The target is a bacterial 4Fe-4S ferredoxin, a small protein of a family that uses iron-sulfur clusters to carry electrons. Its binding site here is a largely hydrophobic surface where strands, loops and a short stretch of helix meet.

Target sequence: MSKITIFRQACKGVEDCGICIFVCPKQVLIGSDEMNEVGYLPPQVKDESLCTGCQNCMISCPDFSIVVEKDASKPAAERGEEDG

The starting design was a 93-residue minibinder: SPPLIEATIKNGILKLVLAKDLPEDKIELFIKKGAILAASAPGLINHVEIGIADGDDETIVESQDFSDLSPEERKKLADEMRDKYAKDILALQ

Predicted structure:
């Protein structure tokens, strides 16, 4: 399962950009409801489970505000709920 | 298909491993982008490490630590890097 991290403060907003939303073949990303500290609306993750780890969003982002960790959860290490 | 970039974020370290078969200008682009991202993400990233993979071998080509910089100092550094590299980043994309 891939893990998506969005660095909200680095993004200049999907209203004028939106490349990450456009290039995602599984429509994993949508625009945020809240502005970042500089007044832009960055992307947010709609459904991380749809992500295939293709990295189009990460590679294409002009601000490199999205990091995709492909297969971040090892199958043998993820066995249900955790203590704590 | 195998990823062109492997990325991990762990213990405040952003690690990028770039595939050797990427063009040299793309490698330079991602080094610049990775450094800017790490500098601009206080509280999440304190160190960036970028390597190039060639089969089973990896060569570290960039390592920067931001732990000694305040959030204000990191923002200034990130803005300076963005300004300095803005034309290069746009031209390489």
């Amino acid at each position: 399962m891939s893990k998506i991290t969005i660095f909200r403060q680095a993004c200049k907003g999907v209203e004028d950009c939106g490349i990450c939303i456009f290039v995602c073949p599984k429509q994993v990303l949508i625009g945020s409801d809240e502005m970042n500290e500089v007044g832009y609306l960055p992307p947010q993750v709609k459904d991380e489970s749809l992500c295939t780890g293709c990295q189009n969003c990460m590679i294409s982002c002009p601000d490199f505000s999205i990091v995709v960790e492909k297969d971040a959860s090892k199958p043998a290490a993820e066995r249900g709920e955790e203590d704590g | 298909s195998p990823p062109l970039i492997e990325a991990t974020i762990k213990n405040g370290i952003l690690k990028l491993v770039l595939a050797k078969d990427l063009p040299e200008d793309k490698i330079e682009l991602f080094i610049k982008k990775g450094a800017i991202l790490a500098a601009s993400a206080p509280g999440l990233i304190n160190h960036v490490e970028i390597g190039i993979a060639d089969g089973d071998d990896e060569t570290i080509v960039e390592s920067q630590d931001f732990s000694d910089l305040s959030p204000e100092e990191r923002k200034k550094l990130a803005d300076e890097m963005r300004d300095k590299y803005a034309k290069d980043i746009l031209a390489l994309q």

At the start, the binder's first strand ran from target Q55 and M58 to T5, V67 and E69. Its first helix lay against target I59, F64 and F7, and the loop after it gathered around F7. All structures and binding effects described here were computed, and none was measured. Each mutant was made from the best design so far, and every change refers to a binder residue.

## Mutant 1: I9->M + F30->M

I9, on the binder's first strand, touched target T5, F7 and V67 and made a backbone hydrogen bond to E69. F30, on the first helix, rested on target I59. With methionine at both, the mutant came out behind in the prediction and was dropped. It could not be placed reliably on the target, perhaps because flexible side chains defined the surface less well.

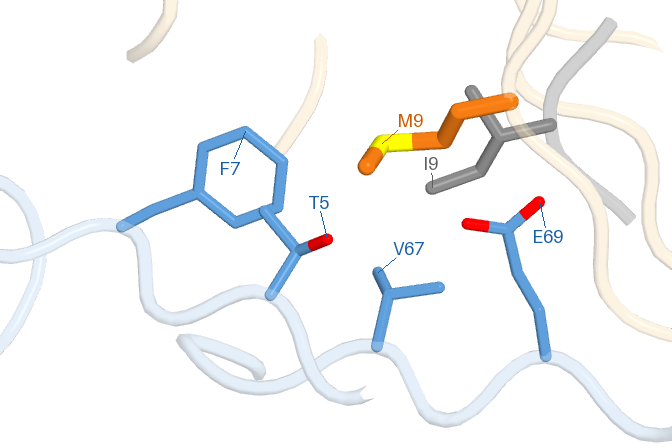
I9->M beside target T5, F7, V67 and E69, with the old side chain gray, the new one orange and the target's residues blue. Dashes in these pictures mark polar contacts in a single prediction; the text goes by what most predictions agree on, which may be fewer bonds.

## Mutant 2: L4->V + T8->K + L37->N

L4, in the binder's opening loop, made a backbone hydrogen bond to target Q55. Strand residue T8 grazed target E69, and helix residue L37 lay against target F7 and F64. This mutant was predicted to bind better, and all three changes were kept.

The binder shifted: V4 met target I59, while K8 still only grazed E69. N37 stayed on target F7 and hydrogen-bonded to the backbone of D63 and F64. Binder K33 traded its bond to the target's C61 backbone for a salt bridge with D63, though it also neared the target's like-charged K12. Asparagine's amide can satisfy backbone groups that leucine cannot, a plausible benefit that was not tested alone.

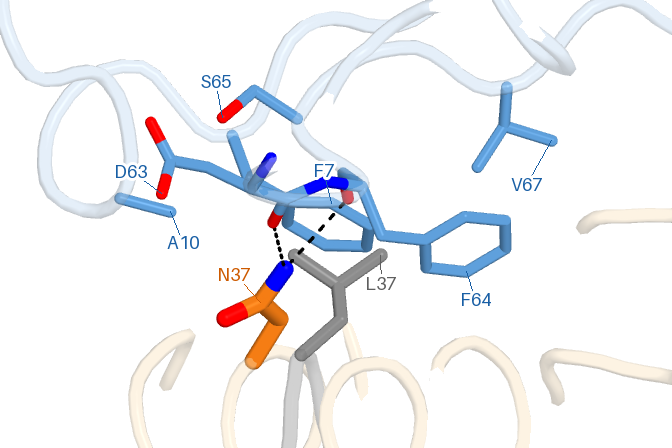
L37->N among target F7, A10, D63, F64, S65 and V67.

## Mutant 3: L16->M + Q93->N

L16, on the binder's second strand, touched target F64, while the terminal Q93 brushed target K12 and P62. The pair of changes was predicted to be harmful and was not kept. M16 made only faint contact with target M58, and N93 had no lasting partner. Losing the hydrophobic contact with F64 may explain the setback.

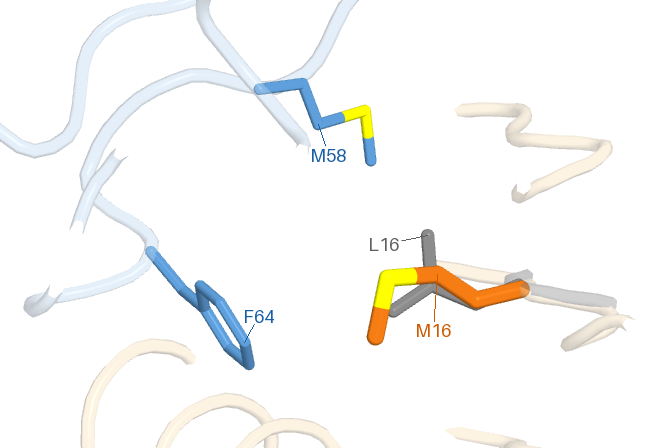
L16->M near target M58 and F64.

## Mutant 4: I9->N + A19->K + L44->P

Binder I9 now sat against target T5 and V67, still bonded to E69. A19, on the second strand, had no regular target contact, and loop residue L44 touched target F7. The mutant was expected to be a far weaker binder, and no dependable complex emerged. Asparagine probably suited the hydrophobic strand contact poorly, and proline may have distorted the loop.

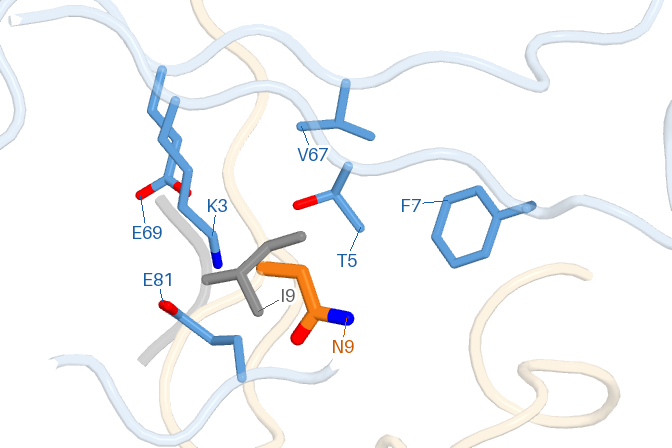
I9->N laid onto the earlier design's pose, near target T5, F7, V67 and E69.

## Mutant 5: P3->R + A41->G

Both positions were in binder loops, with P3 against target K70 and A41 against target F7. The prediction put this mutant far behind and left its placement uncertain. Removing a proline and adding a glycine both loosen a backbone, so the loops may have held their shape less well.

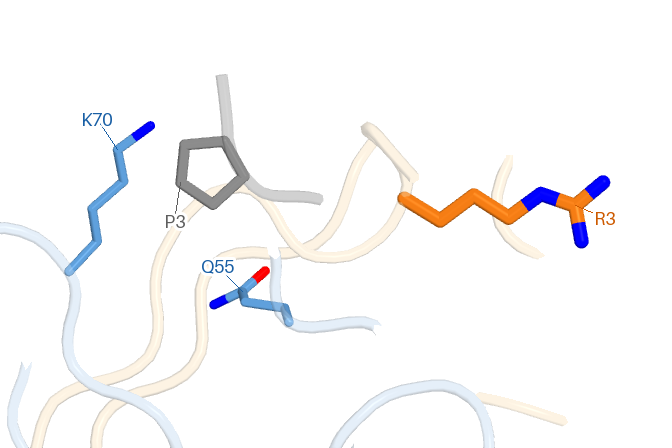
P3->R laid onto the earlier design's pose, near target Q55 and K70.

## Mutant 6: I9->N + A19->F

Asparagine again replaced the isoleucine facing target T5, V67 and E69, this time with phenylalanine at binder position 19, outside the interface. Binding was predicted to be much weaker, with no clear docking arrangement. The change shared with mutant 4 cast suspicion on I9->N, although both mutants also lost A19.

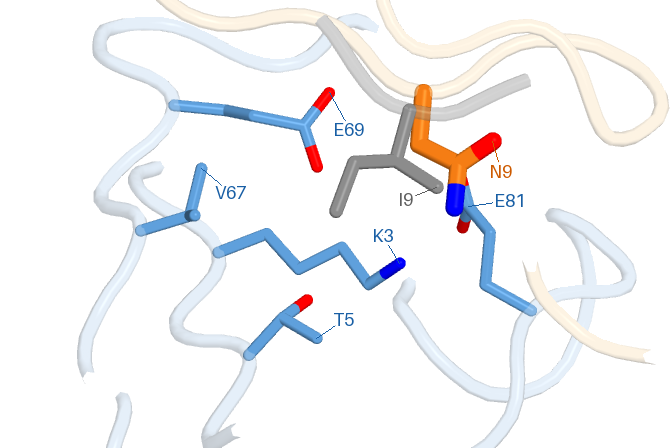
I9->N overlaid on the earlier design's pose, with target K3, T5, V67, E69 and E81.

## Mutant 7: L44->F + Q93->F

Binder L44 was part of the loop around target F7, and Q93 lay at the fringe, by target K12 and P62. The two phenylalanines were predicted to be very harmful, and the binder found no convincing position. A ring at 44 might have crowded F7, but the effect of the terminal change could not be separated.

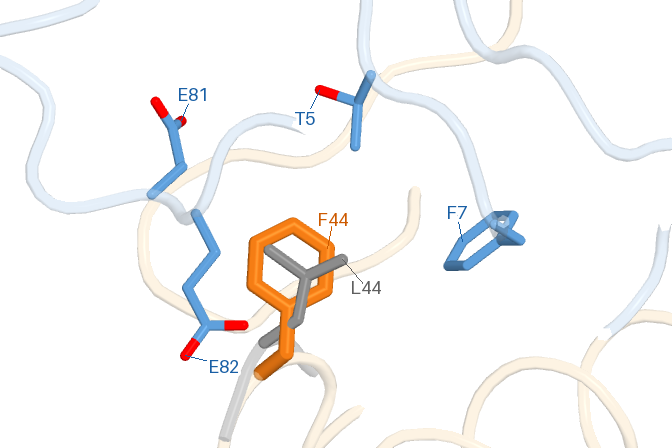
L44->F overlaid on the earlier design's pose, with target T5, F7, E81 and E82.

## Mutant 8: S1->N + G34->M

S1, at the binder's tip, had no stable partner, and G34, on the first helix, scarcely reached target F64. The mutant was predicted to bind more tightly and became the best design so far.

N1 stayed free, while M34 reached target F7, F64 and V67. Binder V4, L29 and F30 gained contact with target Q55, F64 and M58, respectively. Binder L16 left F64, and K33 lost both its salt bridge and its closeness to target K12. Methionine probably filled a hydrophobic space that glycine had left empty, and it also favors a helix.

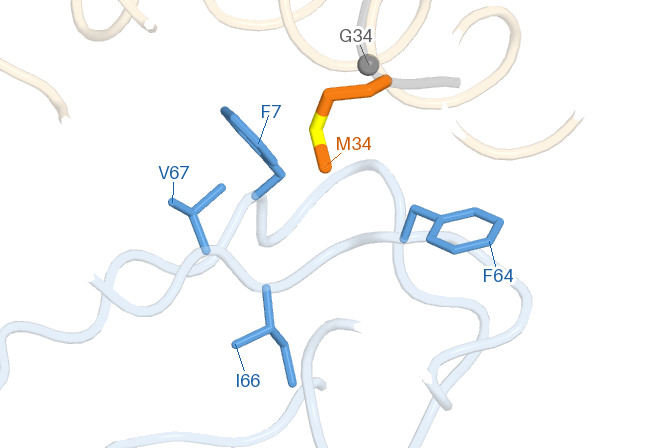
G34->M among target F7, F64, I66 and V67.

## Mutant 9: I9->G + K26->E + M34->H

Binder I9 held the strand contact at target T5, V67 and E69. On the helix, K26 touched target I59 and bonded to its backbone, and M34 lay among target F7, F64 and V67. Replacing all three was predicted to make binding much worse, and no trustworthy complex resulted. Glycine and the more polar histidine likely stripped away hydrophobic contact, while glutamate could not donate lysine's hydrogen bond.

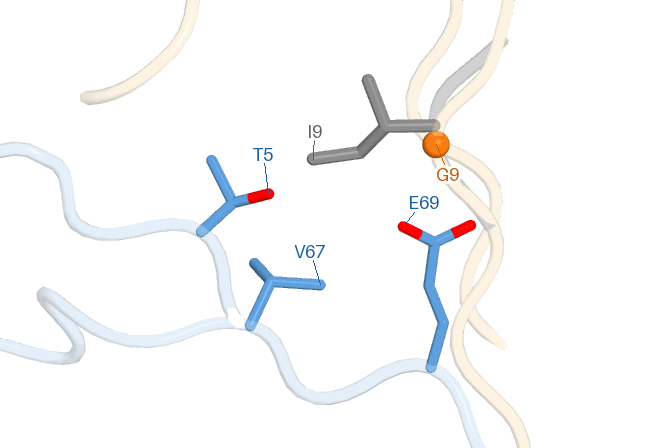
I9->G laid onto the earlier design's pose, beside target T5, V67 and E69.

## Mutant 10: V4->F + F30->K + K33->Q

Binder V4 touched target Q55 and M58, and F30 covered target M58, I59 and F64. One helical turn along, K33 leaned on target F64 and bonded to the backbone of P62. This combination came out far behind in the prediction.

F4 added target I59 and Q33 added a bond to the target's D63 backbone, but K30 only skimmed F64. Binder K26 lost its hydrogen bond, and L29 left F64 as L16 returned to it. Trading an aromatic ring for a charge on a hydrophobic patch probably outweighed the new contacts.

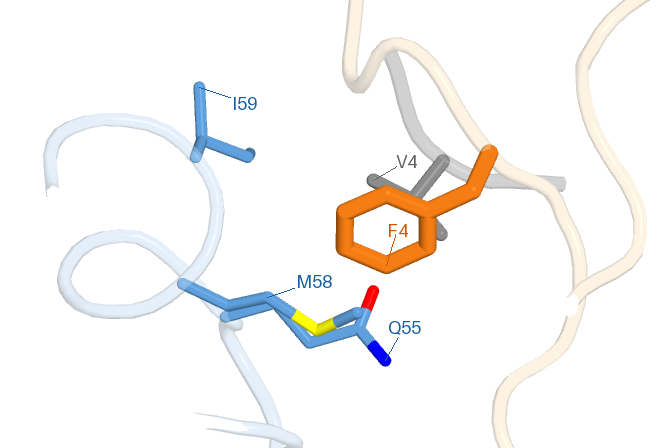
V4->F beside target Q55, M58 and I59.

## Mutant 11: I9->A + F30->L + N37->E

Binder I9 faced target T5 and V67, and F30 spanned target M58, I59 and F64. N37 touched target F7 and A10 and bonded to the D63 and F64 backbone. The mutant was predicted to bind far more weakly, with its orientation unresolved. The smaller side chains may have left gaps, and glutamate would have brought a negative charge close to target D63.

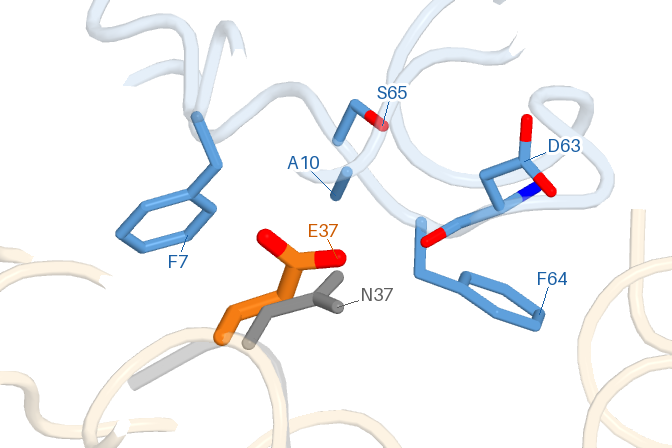
N37->E laid onto the earlier design's pose, among target F7, A10, D63, F64 and S65.

## Mutant 12: V4->F + N37->W

Aromatic rings replaced binder V4, next to target Q55 and M58, and N37, which bonded to the target backbone at D63 and F64. The result was expected to be a much weaker binder and had no well-defined position. Tryptophan was perhaps too bulky to reproduce asparagine's close fit, though F4 may have contributed.

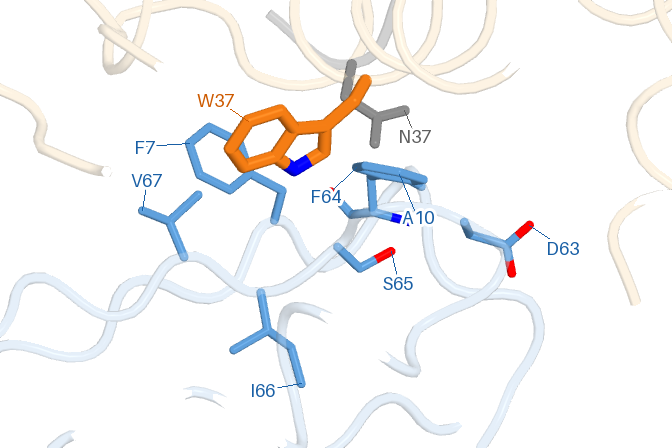
N37->W with target F7, A10, D63, F64, S65, I66 and V67.

## Mutant 13: I9->V + L14->Q + A41->L

Binder I9 and its second-strand neighbor L14 both touched target V67, with I9 also meeting T5 and E69. Binder A41 sat against target F7. Together the changes were predicted to be very harmful, leaving no reliable contacts to inspect. Valine was a mild substitution, so a polar group at 14 or excess bulk at 41 could equally have been responsible.

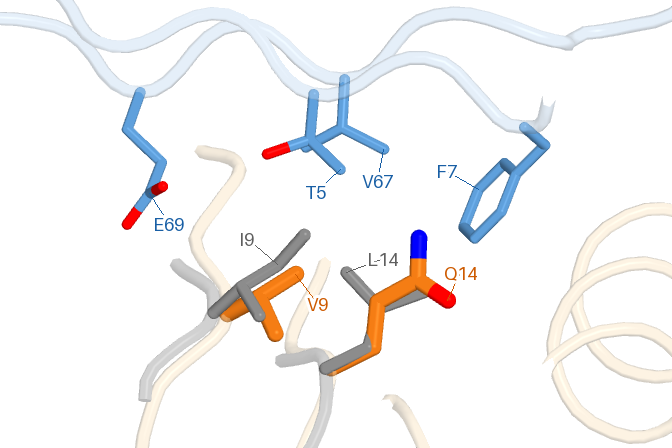
I9->V + L14->Q overlaid on the earlier design's pose, near target T5, F7, V67 and E69.

## Mutant 14: V4->F + L16->F + M34->V

Binder V4 lay by target Q55 and M58, L16 lightly touched target M58 and V67, and M34 bridged target F7, F64 and V67. The mutant was predicted to bind far worse.

The binder moved, with both new rings on target M58, F4 also on I59, and binder L14 reaching F7. V34 hardly met F64, and binder K26, L29 and F30 each lost an interaction. Valine seemed too short to stand in for methionine, and the rings may have displaced F30 from M58.

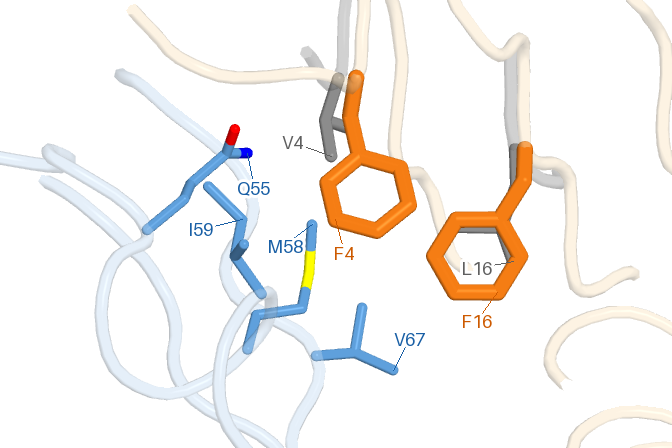
V4->F + L16->F near target Q55, M58, I59 and V67.

## Mutant 15: M34->Y + I45->R

Binder M34 and loop residue I45 both touched target F7, and M34 also met F64 and V67. In the prediction, this mutant fell far behind the best design so far.

Y34 kept methionine's partners, added target M58 and bonded to the backbone of I66. However, R45 had no lasting contact, binder K26 and K33 lost their hydrogen bonds, and F30 left M58. Tyrosine may have pushed the helix out of place, arginine may have uncovered F7, or both.

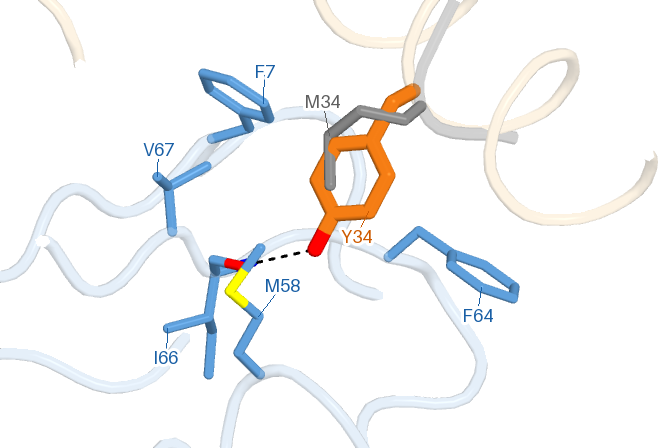
M34->Y among target F7, M58, F64, I66 and V67.

## Mutant 16: K26->R + F30->D

On the binder helix, K26 bonded to the backbone of target I59, and F30 covered target M58, I59 and F64. Much weaker binding was predicted for this pair. R26 made no consistent contact, and D30 kept only F64, where binder L16 took over from L29. A short, charged aspartate was likely a poor cover for this hydrophobic patch, and the lost hydrogen bond may have added to the cost.

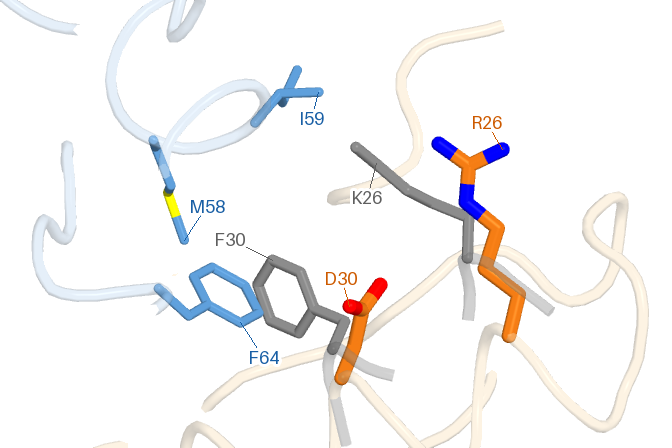
K26->R + F30->D beside target M58, I59 and F64.

## Mutant 17: K8->R + L14->M

On the binder's strands, K8 grazed target E69 and L14 rested on target V67. This mutant came out ahead in the prediction, and both changes were kept. R8 remained marginal at E69, while M14 now touched target F7, and binder L29 lost contact with target F64. Methionine's longer reach probably helped enclose F7, although a contribution from arginine could not be excluded.

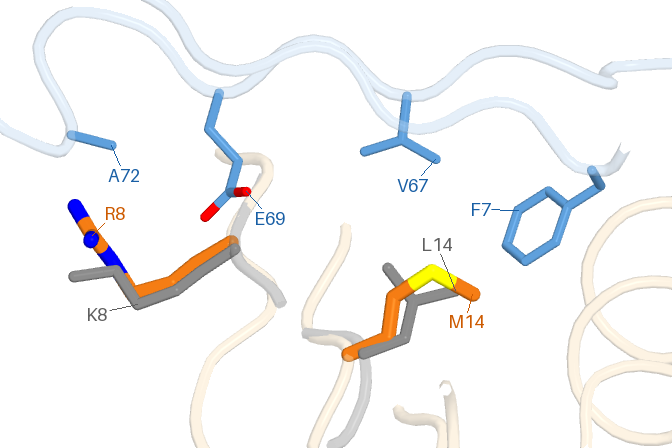
K8->R + L14->M near target F7, V67, E69 and A72.

## The final design

Mutant 17 was the best overall and was predicted to bind far better than the start, with a confidently modelled interface. It carried S1->N + L4->V + T8->R + L14->M + G34->M + L37->N.

Final sequence: NPPVIEARIKNGIMKLVLAKDLPEDKIELFIKKMAINAASAPGLINHVEIGIADGDDETIVESQDFSDLSPEERKKLADEMRDKYAKDILALQ

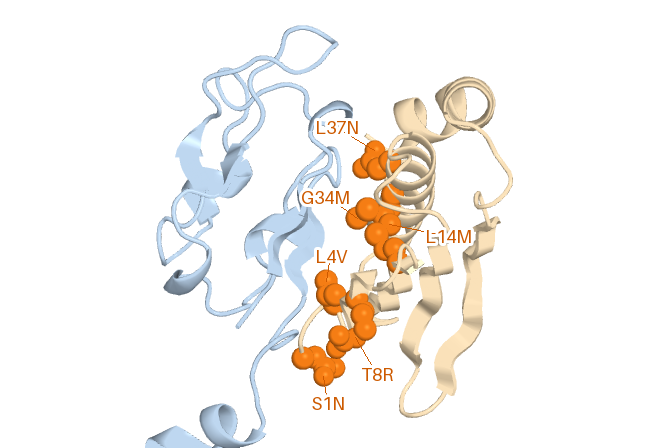
The whole final complex, with the target pale blue, the binder pale orange and side chains that differ from the start as orange spheres.

## What this target wants from a binder

The predictions favored close hydrophobic cover of target F7, F64 and V67. Binder M34 reached all three, while M14, A41, L44 and I45 surrounded F7. At binder position 37, they favored a small, neutral amide able to bond to the target backbone at D63 and F64.

They also favored keeping binder I9 against target T5 and V67, with its backbone bond to E69, and the aromatic F30 over target M58 and F64. Every mutant that replaced either came out behind. At the edges, the favored design had a compact valine at 4 and lysines at 26 and 33 bonding to the target backbone.

Because changes always came in groups, these preferences are inferences. The predictions argued against charge at binder positions 30, 37 and 45, polar side chains at 9 and 14, extra bulk at 4, 37, 41 and 44, and either a short side chain or a ring at 34.